# Reading a minibinder interface on a TNase-like protein

The surface covered by this binder spans a helix, neighbouring strands and loops, and is rich in arginine. It belongs to a TNase-like domain-containing protein from Gammaproteobacteria bacterium SG8_31. The binder has 94 residues and meets it mainly through its second and third helices.

Target sequence, possibly one domain of the protein: MAAGLLIAACTGELQDQGRVVRIYDGDSLIVQMGDGREVEVRLFGIDAPERRQPWSRRSRQALSGLVRDRQVRLAPVTQDSYGRTVAVMYTLPDGLDVNREMIRQGNAWVYRRYTRDTDLIALETAAREARLGLWALPEAERVPPWQWRSQNRRGGRSENGD

Starting binder: SLKEFFKKFLEQIKVDVAELTKQAKEKLAIEKDPKKRAKLKQLIEDLKDQLEFNKGHIKNIVEGRVSEKEAFKFYDMHLDDMEEIREELAALMQ

Backbone model:
């Protein structure tokens, strides 16, 4: 008796693939996965300028340009305390590493507290030396986002802390 | 309603982007400084991207996929972005 098992053809591909449906900044976005779930994603190992920080709009627009109208694949690393999936993102079908491309273009900082990726650090160094993206800003405006967050919390920021 | 507000907001974004794009293109047509020309070209692309960025987010808001809190976060972000673009353009119009 051939019971005929169901062909499980495409479900695995849908589990880690999707399309970007919202972008908050250069490292935070929402992906609608192939199964319809919306996953809040934080790009692993990078830290983009915060809202109202110099280069924030350009960083966000660069991320949008990389991923808009594209299928993406997520490679999850962890989940953070906010419930976000911390991941490396790849565009499809070309396989572009979005996290690395954001660093290569000077649109984000390497977040060295969470990565020892020497290639990523080398890309940041090269972008800095070439004065790409945010590295073209005057030195006083090149504040790491983690430092900017700290300064704005202590510097008398209003209750709108974003 | 939230949907009606953001539908009107998108129409206002289209008007604002078109007006600033027109101003930037008119200035570019007479600008001779290569550095200012490059900045004007970049601002025109920034305005195009700003419109496309907001179309996507407002579609999600209208379709009920975005909380009210998140919707107004995007609203505030757009206001900050346009203020920045207007300031950059104003500096280039001098």

All structures and binding changes here are a computer model's predictions, not measurements. Each candidate is compared with the working design, the best up to that point. Substitutions are always in the binder.

## Candidate 1

What does glutamate 70 to alanine do? Glu70, in the binder's third helix, hydrogen-bonds to the target's Tyr24 and rests against it.

Result: Computed binding goes down, and the model cannot place the binder reliably. Alanine probably lacks the reach and polar tip needed to engage Tyr24.

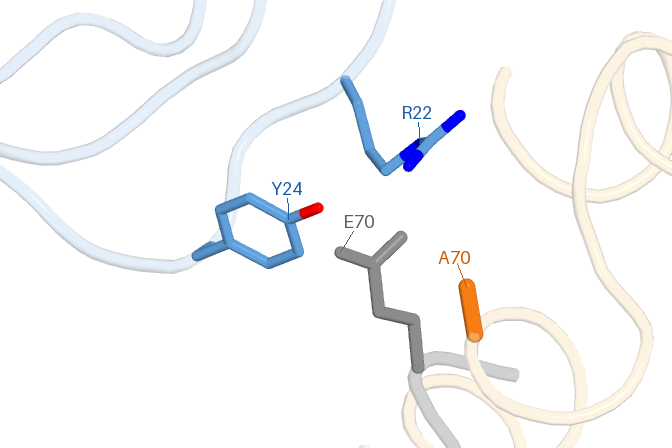
Glutamate 70 to alanine near target Arg22 and Tyr24, with the old side chain gray, the new one orange and target residues blue. Each close-up shows one of several predicted models, with close polar atoms joined by dashes; only those that persist from model to model count as bonds in the text.

## Candidate 2

How does aspartate 49 to leucine fare? Asp49, in the second helix, lies against the target's Gln61.

Result: Predicted binding is essentially unchanged, so the starting binder remains the working design. Leucine also touches Gln61, suggesting that this contact needs no charge.

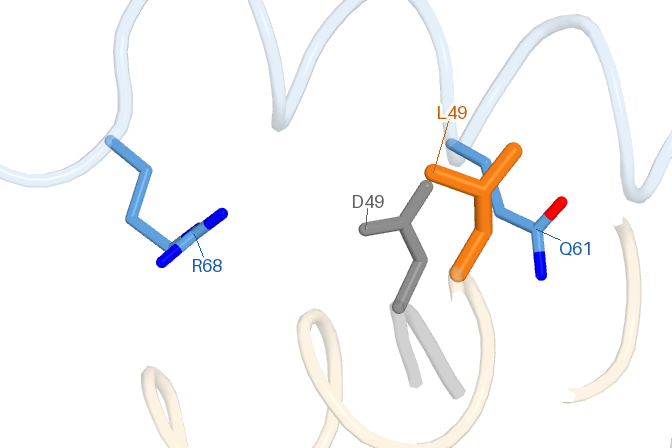
Aspartate 49 to leucine near target Gln61 and Arg68.

## Candidate 3

What follows from phenylalanine 74 to isoleucine with aspartate 81 to glutamine? In the third helix, Phe74 leans on the target's Arg22 and Tyr24, while Asp81 touches Arg57 and forms a salt bridge with Arg60.

Result: Computed binding drops sharply, with no dependable placement. Losing the ring, the charge or both could be responsible.

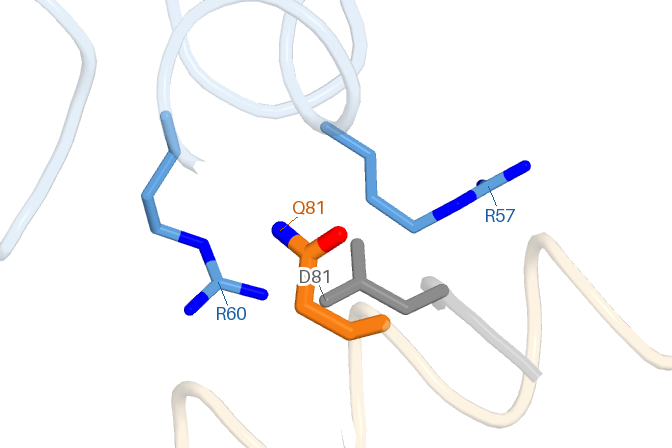
Aspartate 81 to glutamine near target Arg57 and Arg60.

## Candidate 4

What about glutamate 70 to tyrosine? The glutamate is the binder's hydrogen-bonding partner for the target's Tyr24.

Result: Predicted binding is greatly reduced, and the binder's position is uncertain. Tyrosine can hydrogen-bond too, but a bulky neutral ring may be a poor substitute for a carboxylate near the target's Arg22.

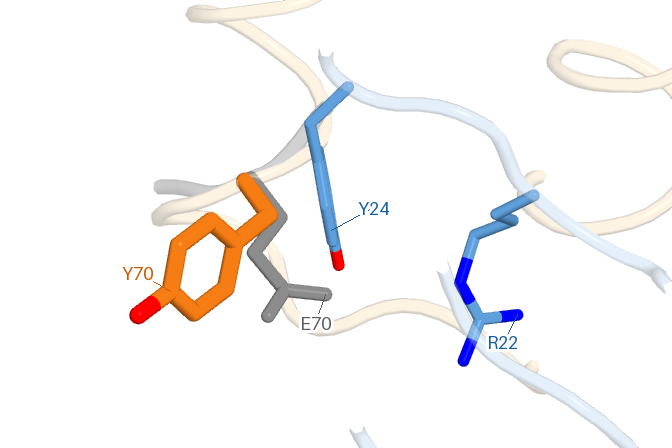
Glutamate 70 to tyrosine, overlaid on the earlier pose, near target Arg22 and Tyr24.

## Candidate 5

How do aspartate 49 to histidine and isoleucine 85 to glutamate fare together? Asp49 touches the target's Gln61, and Ile85, in the third helix, rests on Arg57.

Result: Computed binding goes down, and no trustworthy arrangement emerges. Isoleucine's nonpolar contact may suit Arg57 better than another acid, although the histidine could equally be the cause.

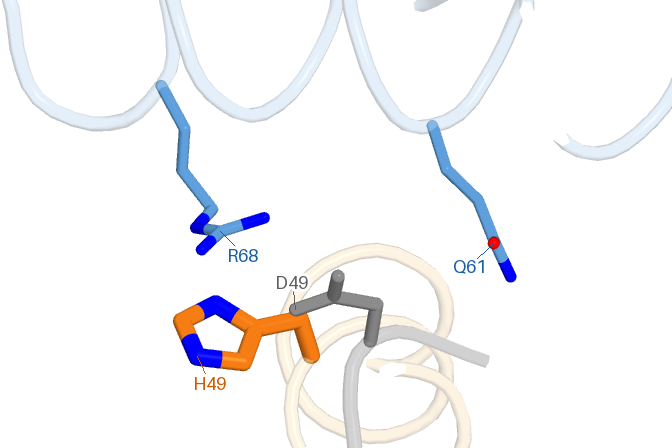
Aspartate 49 to histidine, overlaid on the earlier pose, near target Gln61 and Arg68.

## Candidate 6

What comes of glutamine 50 to lysine, methionine 77 to glutamine and aspartate 80 to glutamate? Gln50, in the second helix, hydrogen-bonds to the target's Gln61. In the third, Met77 lies along Arg60 and Asp80 pairs with Arg52.

Result: Predicted binding is reduced, with the placement in doubt. Lysine may be repelled by the arginines, or methionine's nonpolar contact missed, but the effects cannot be separated.

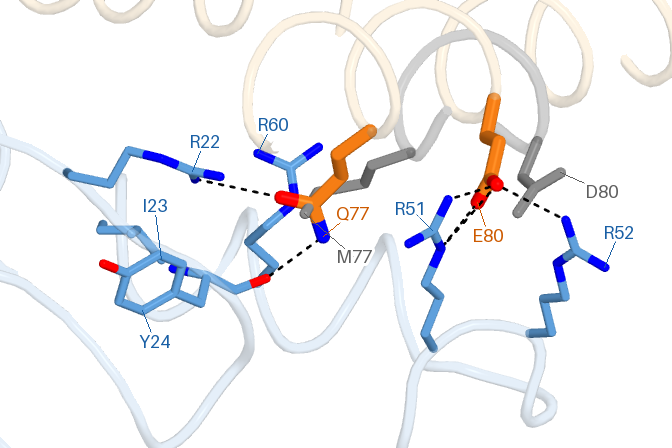
Methionine 77 to glutamine and aspartate 80 to glutamate near target Arg22, Ile23, Tyr24, Arg51, Arg52 and Arg60.

## Candidate 7

What does leucine 43 to tyrosine do? Leu43, in the second helix, only grazes the target's Arg58.

Result: Computed binding goes up substantially, and this becomes the working design. Tyr43 makes no consistent contact with the target, so direct contacts do not explain the gain.

The binder may settle differently: its Phe53, Arg65 and Glu70 now touch the target's Ser64, Val21 and Ile30, respectively. Meanwhile, binder Phe74 leaves Tyr24, and the salt bridges from binder Asp46 to Arg57 and Glu88 to Arg58 disappear.

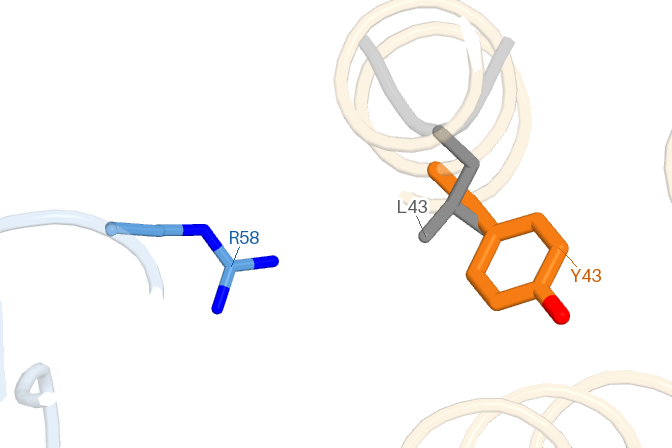
Leucine 43 to tyrosine near target Arg58.

## Candidate 8

What happens with phenylalanine 53 to methionine, phenylalanine 74 to tyrosine and glutamate 84 to lysine? Phe53, in the second helix, nestles among the target's Ile23, Arg60, Gln61 and Ser64. Phe74 brushes Arg22, and Glu84, in the third helix, pairs with Arg57.

Result: Predicted binding is much reduced, and the model finds no convincing fit. Removing the central ring and facing an arginine with lysine are both plausible causes.

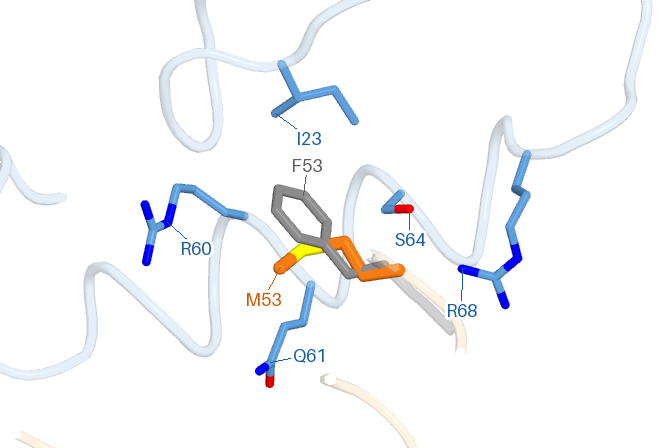
Phenylalanine 53 to methionine, overlaid on the earlier pose, near target Ile23, Arg60, Gln61, Ser64 and Arg68.

## Candidate 9

How does glutamate 70 to aspartate fare? In the working design, Glu70 forms a salt bridge with the target's Arg22, hydrogen-bonds to Tyr24 and lies against Tyr24 and Ile30.

Result: Computed binding falls steeply. Aspartate keeps only the hydrogen bond to Tyr24. The charge is the same but the chain is a carbon shorter, so reach appears to matter.

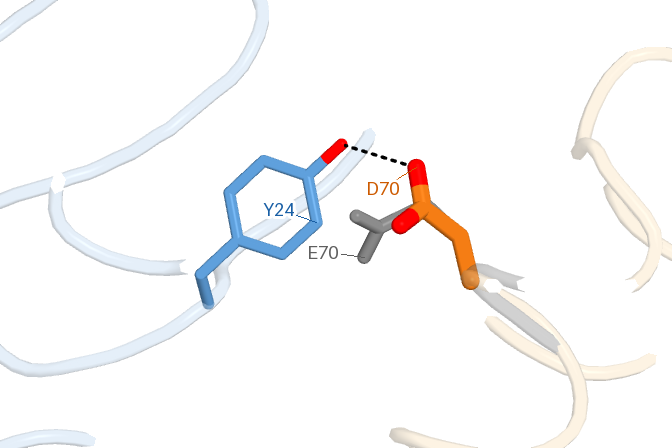
Glutamate 70 to aspartate near target Tyr24, with the old binder overlaid on the new pose.

## Candidate 10

What about arginine 65 to histidine with glutamate 70 to tryptophan? Arg65, in a binder loop, rests on the target's Val21, while Glu70 engages Arg22, Tyr24 and Ile30.

Result: Predicted binding is greatly reduced. His65 merely skims the target's Glu38. Trp70 lies against Arg22 and Tyr24 without the salt bridge or hydrogen bond. Bulk probably cannot replace those polar links, though either substitution may contribute.

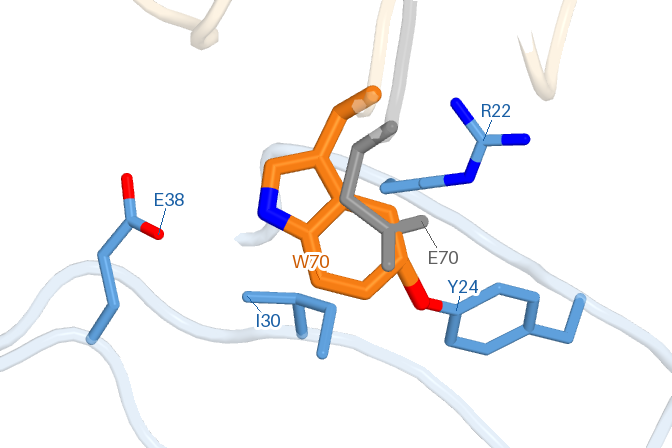
Glutamate 70 to tryptophan near target Arg22, Tyr24, Ile30 and Glu38.

## Candidate 11

What does arginine 65 to glutamate do alone? The arginine lies against the target's Val21.

Result: Computed binding goes down. Glu65 holds no lasting contact, and binder Glu70 leaves Ile30, although binder Asn60 and Phe74 gain contact with Arg22. Arginine's long chain probably covers Val21 better, and an acid may be unwelcome near the target's Glu38.

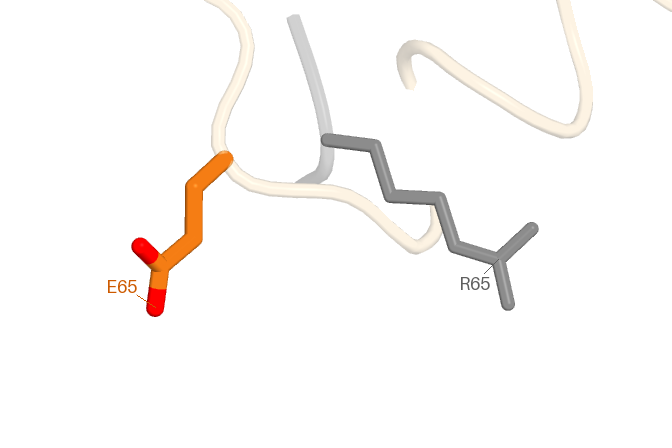
Arginine 65 to glutamate, with the old binder overlaid on the new pose and no target residue close enough to draw.

## Candidate 12

How do asparagine 60 to aspartate and glutamate 70 to serine fare? Asn60, in the second helix, touches the target's Val21 and hydrogen-bonds to its backbone. Glu70 meets Arg22, Tyr24 and Ile30.

Result: Predicted binding is reduced. Asp60 only brushes Val20 and Val21, perhaps because it lacks asparagine's hydrogen-bond donor. Ser70 bonds to the target's Glu38 instead of its former partners. Neither substitution can be singled out.

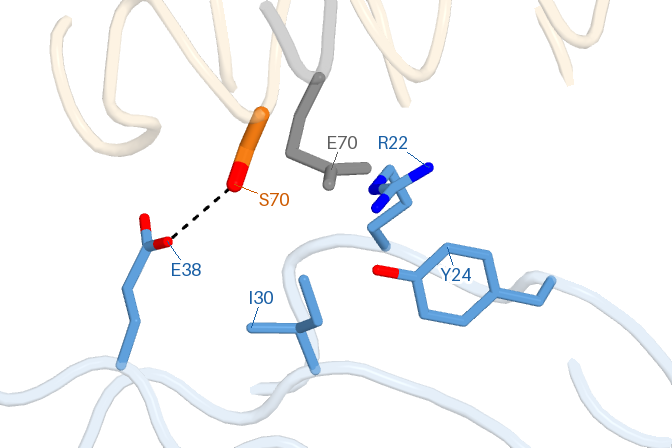
Glutamate 70 to serine near target Arg22, Tyr24, Ile30 and Glu38.

## Candidate 13

What follows from glycine 56 to lysine? Gly56, in the second helix, makes slight contact with the target's Arg68.

Result: Computed binding goes down a long way. Lys56 just grazes Arg68 and Asp69, and binder Glu70 no longer lies against Tyr24. A long, positive side chain beside Arg68 may push the binder out of position.

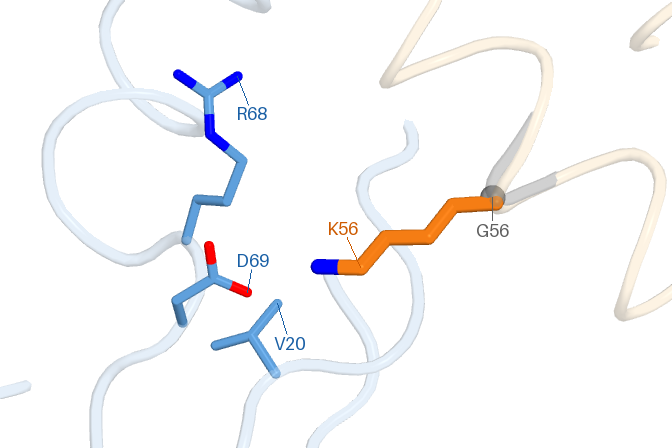
Glycine 56 to lysine near target Val20, Arg68 and Asp69, with the old binder overlaid on the new pose.

## Candidate 14

What comes of glutamine 50 to asparagine with aspartate 76 to glutamate? Gln50 hydrogen-bonds to the target's Gln61, and Asp76, in the third helix, skims Arg51.

Result: Predicted binding is improved, and both substitutions enter the working design. Asn50 keeps the bond to Gln61, while Glu76 has no regular partner. Binder Glu88 regains its salt bridge with Arg58, but that also happens in candidates 9, 10 and 13, so the gain lacks a clear explanation.

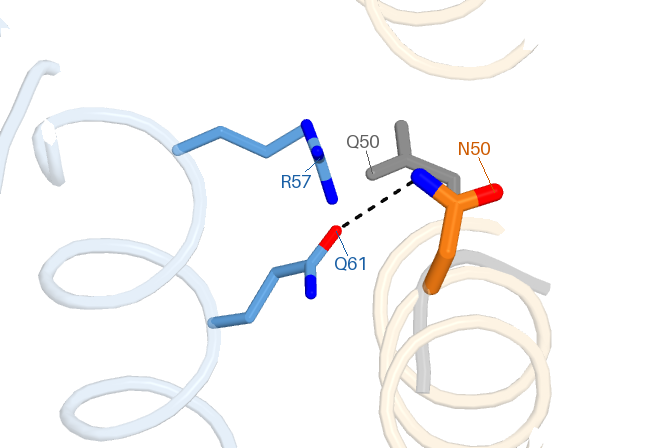
Glutamine 50 to asparagine near target Arg57 and Gln61.

## Candidate 15

What about phenylalanine 53 to threonine with arginine 65 to tryptophan? Phe53 sits among the target's Ile23, Arg60, Gln61 and Ser64, and Arg65 covers Val21.

Result: Computed binding drops sharply. Trp65 touches the target's Val21 and Gln32, but Thr53 reaches only Ser64, and binder His57 loses Arg22. The space vacated by the ring is a likely cause, though the tryptophan may share responsibility.

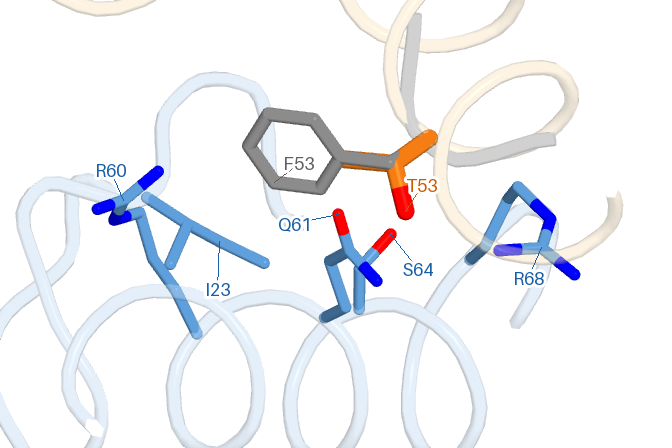
Phenylalanine 53 to threonine near target Ile23, Arg60, Gln61, Ser64 and Arg68.

## Candidate 16

How do aspartate 46 to tyrosine and phenylalanine 74 to tyrosine fare? Asp46, in the second helix, rests against the target's Arg58, and Phe74 lightly touches Arg22.

Result: Predicted binding is reduced despite added contacts. Tyr46 lies against Arg57, Arg58 and Gln61, hydrogen-bonding to Arg57 and Gln61, while Tyr74 settles on Arg22. Losing an acid beside the arginines may outweigh this, but the two substitutions cannot be told apart.

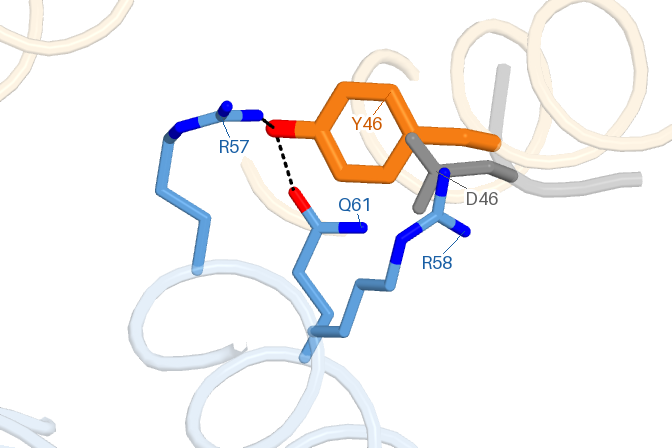
Aspartate 46 to tyrosine near target Arg57, Arg58 and Gln61.

## Candidate 17

What happens with phenylalanine 53 to tyrosine, histidine 57 to glutamate and aspartate 80 to glutamate? Phe53 contacts the target's Ile23, Arg60, Gln61 and Ser64. His57, in the second helix, leans on Arg22, and Asp80 now pairs with Arg51.

Result: Computed binding goes up greatly, and the working design takes all three substitutions. Tyr53 keeps the ring's contacts and adds hydrogen bonds to Arg60 and the Ile23 backbone. Glu57 stays against Arg22, adding a salt bridge to it and a hydrogen bond to the Ile23 backbone. Glu80 still pairs with Arg51. Adding polar links while preserving the fit probably helps, though no substitution earns individual credit.

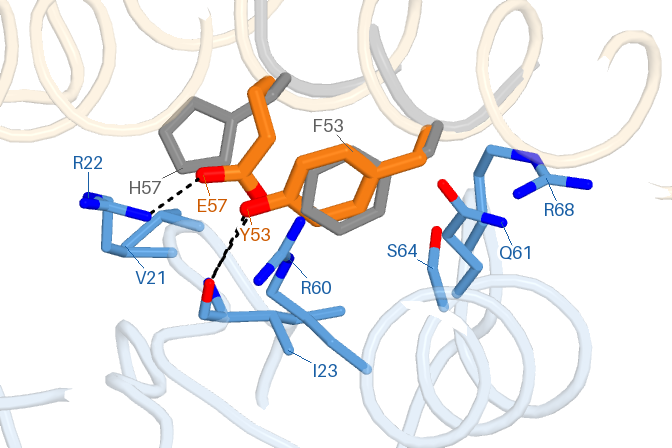
Phenylalanine 53 to tyrosine and histidine 57 to glutamate near target Val21, Arg22, Ile23, Arg60, Gln61, Ser64 and Arg68.

## What this target wants from a binder

Candidate 17 is the best overall, with a confidently modelled interface and predicted binding far above the start. It carries Tyr43, Asn50, Tyr53, Glu57, Glu76 and Glu80.

Final binder: SLKEFFKKFLEQIKVDVAELTKQAKEKLAIEKDPKKRAKLKQYIEDLKDNLEYNKGEIKNIVEGRVSEKEAFKFYEMHLEDMEEIREELAALMQ

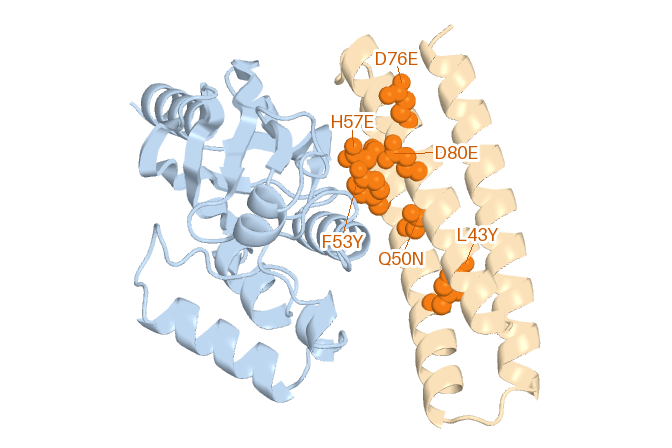
The final complex, with the target pale blue, the binder pale orange and side chains that differ from the start as orange spheres.

The predictions favor acids facing the target's arginines: binder Glu57 and Glu70 at Arg22, Glu80 at Arg51, Asp81 at Arg60, and Asp46, Glu84 and Glu88 around Arg57 and Arg58. The evidence is firmest at position 70, where glutamate also bonds to Tyr24 and every replacement tried lowers computed binding.

They also favor an aromatic ring at binder position 53, with tyrosine able to bond to the target's Ile23 backbone and Arg60. Around it, binder Asn50 bonds to Gln61, Asn60 and Arg65 hold Val21, and nonpolar Met77 and Ile85 lie along Arg60 and Arg57. Many of these preferences rest on combined substitutions. Tyr43 helps computed binding without a clear contact, and position 49 tolerates leucine.

The predictions argue against shortening or enlarging binder Glu70, placing lysine at 56 or an acid at 65, and probably against giving up the ring at 53 or the acids that face arginines.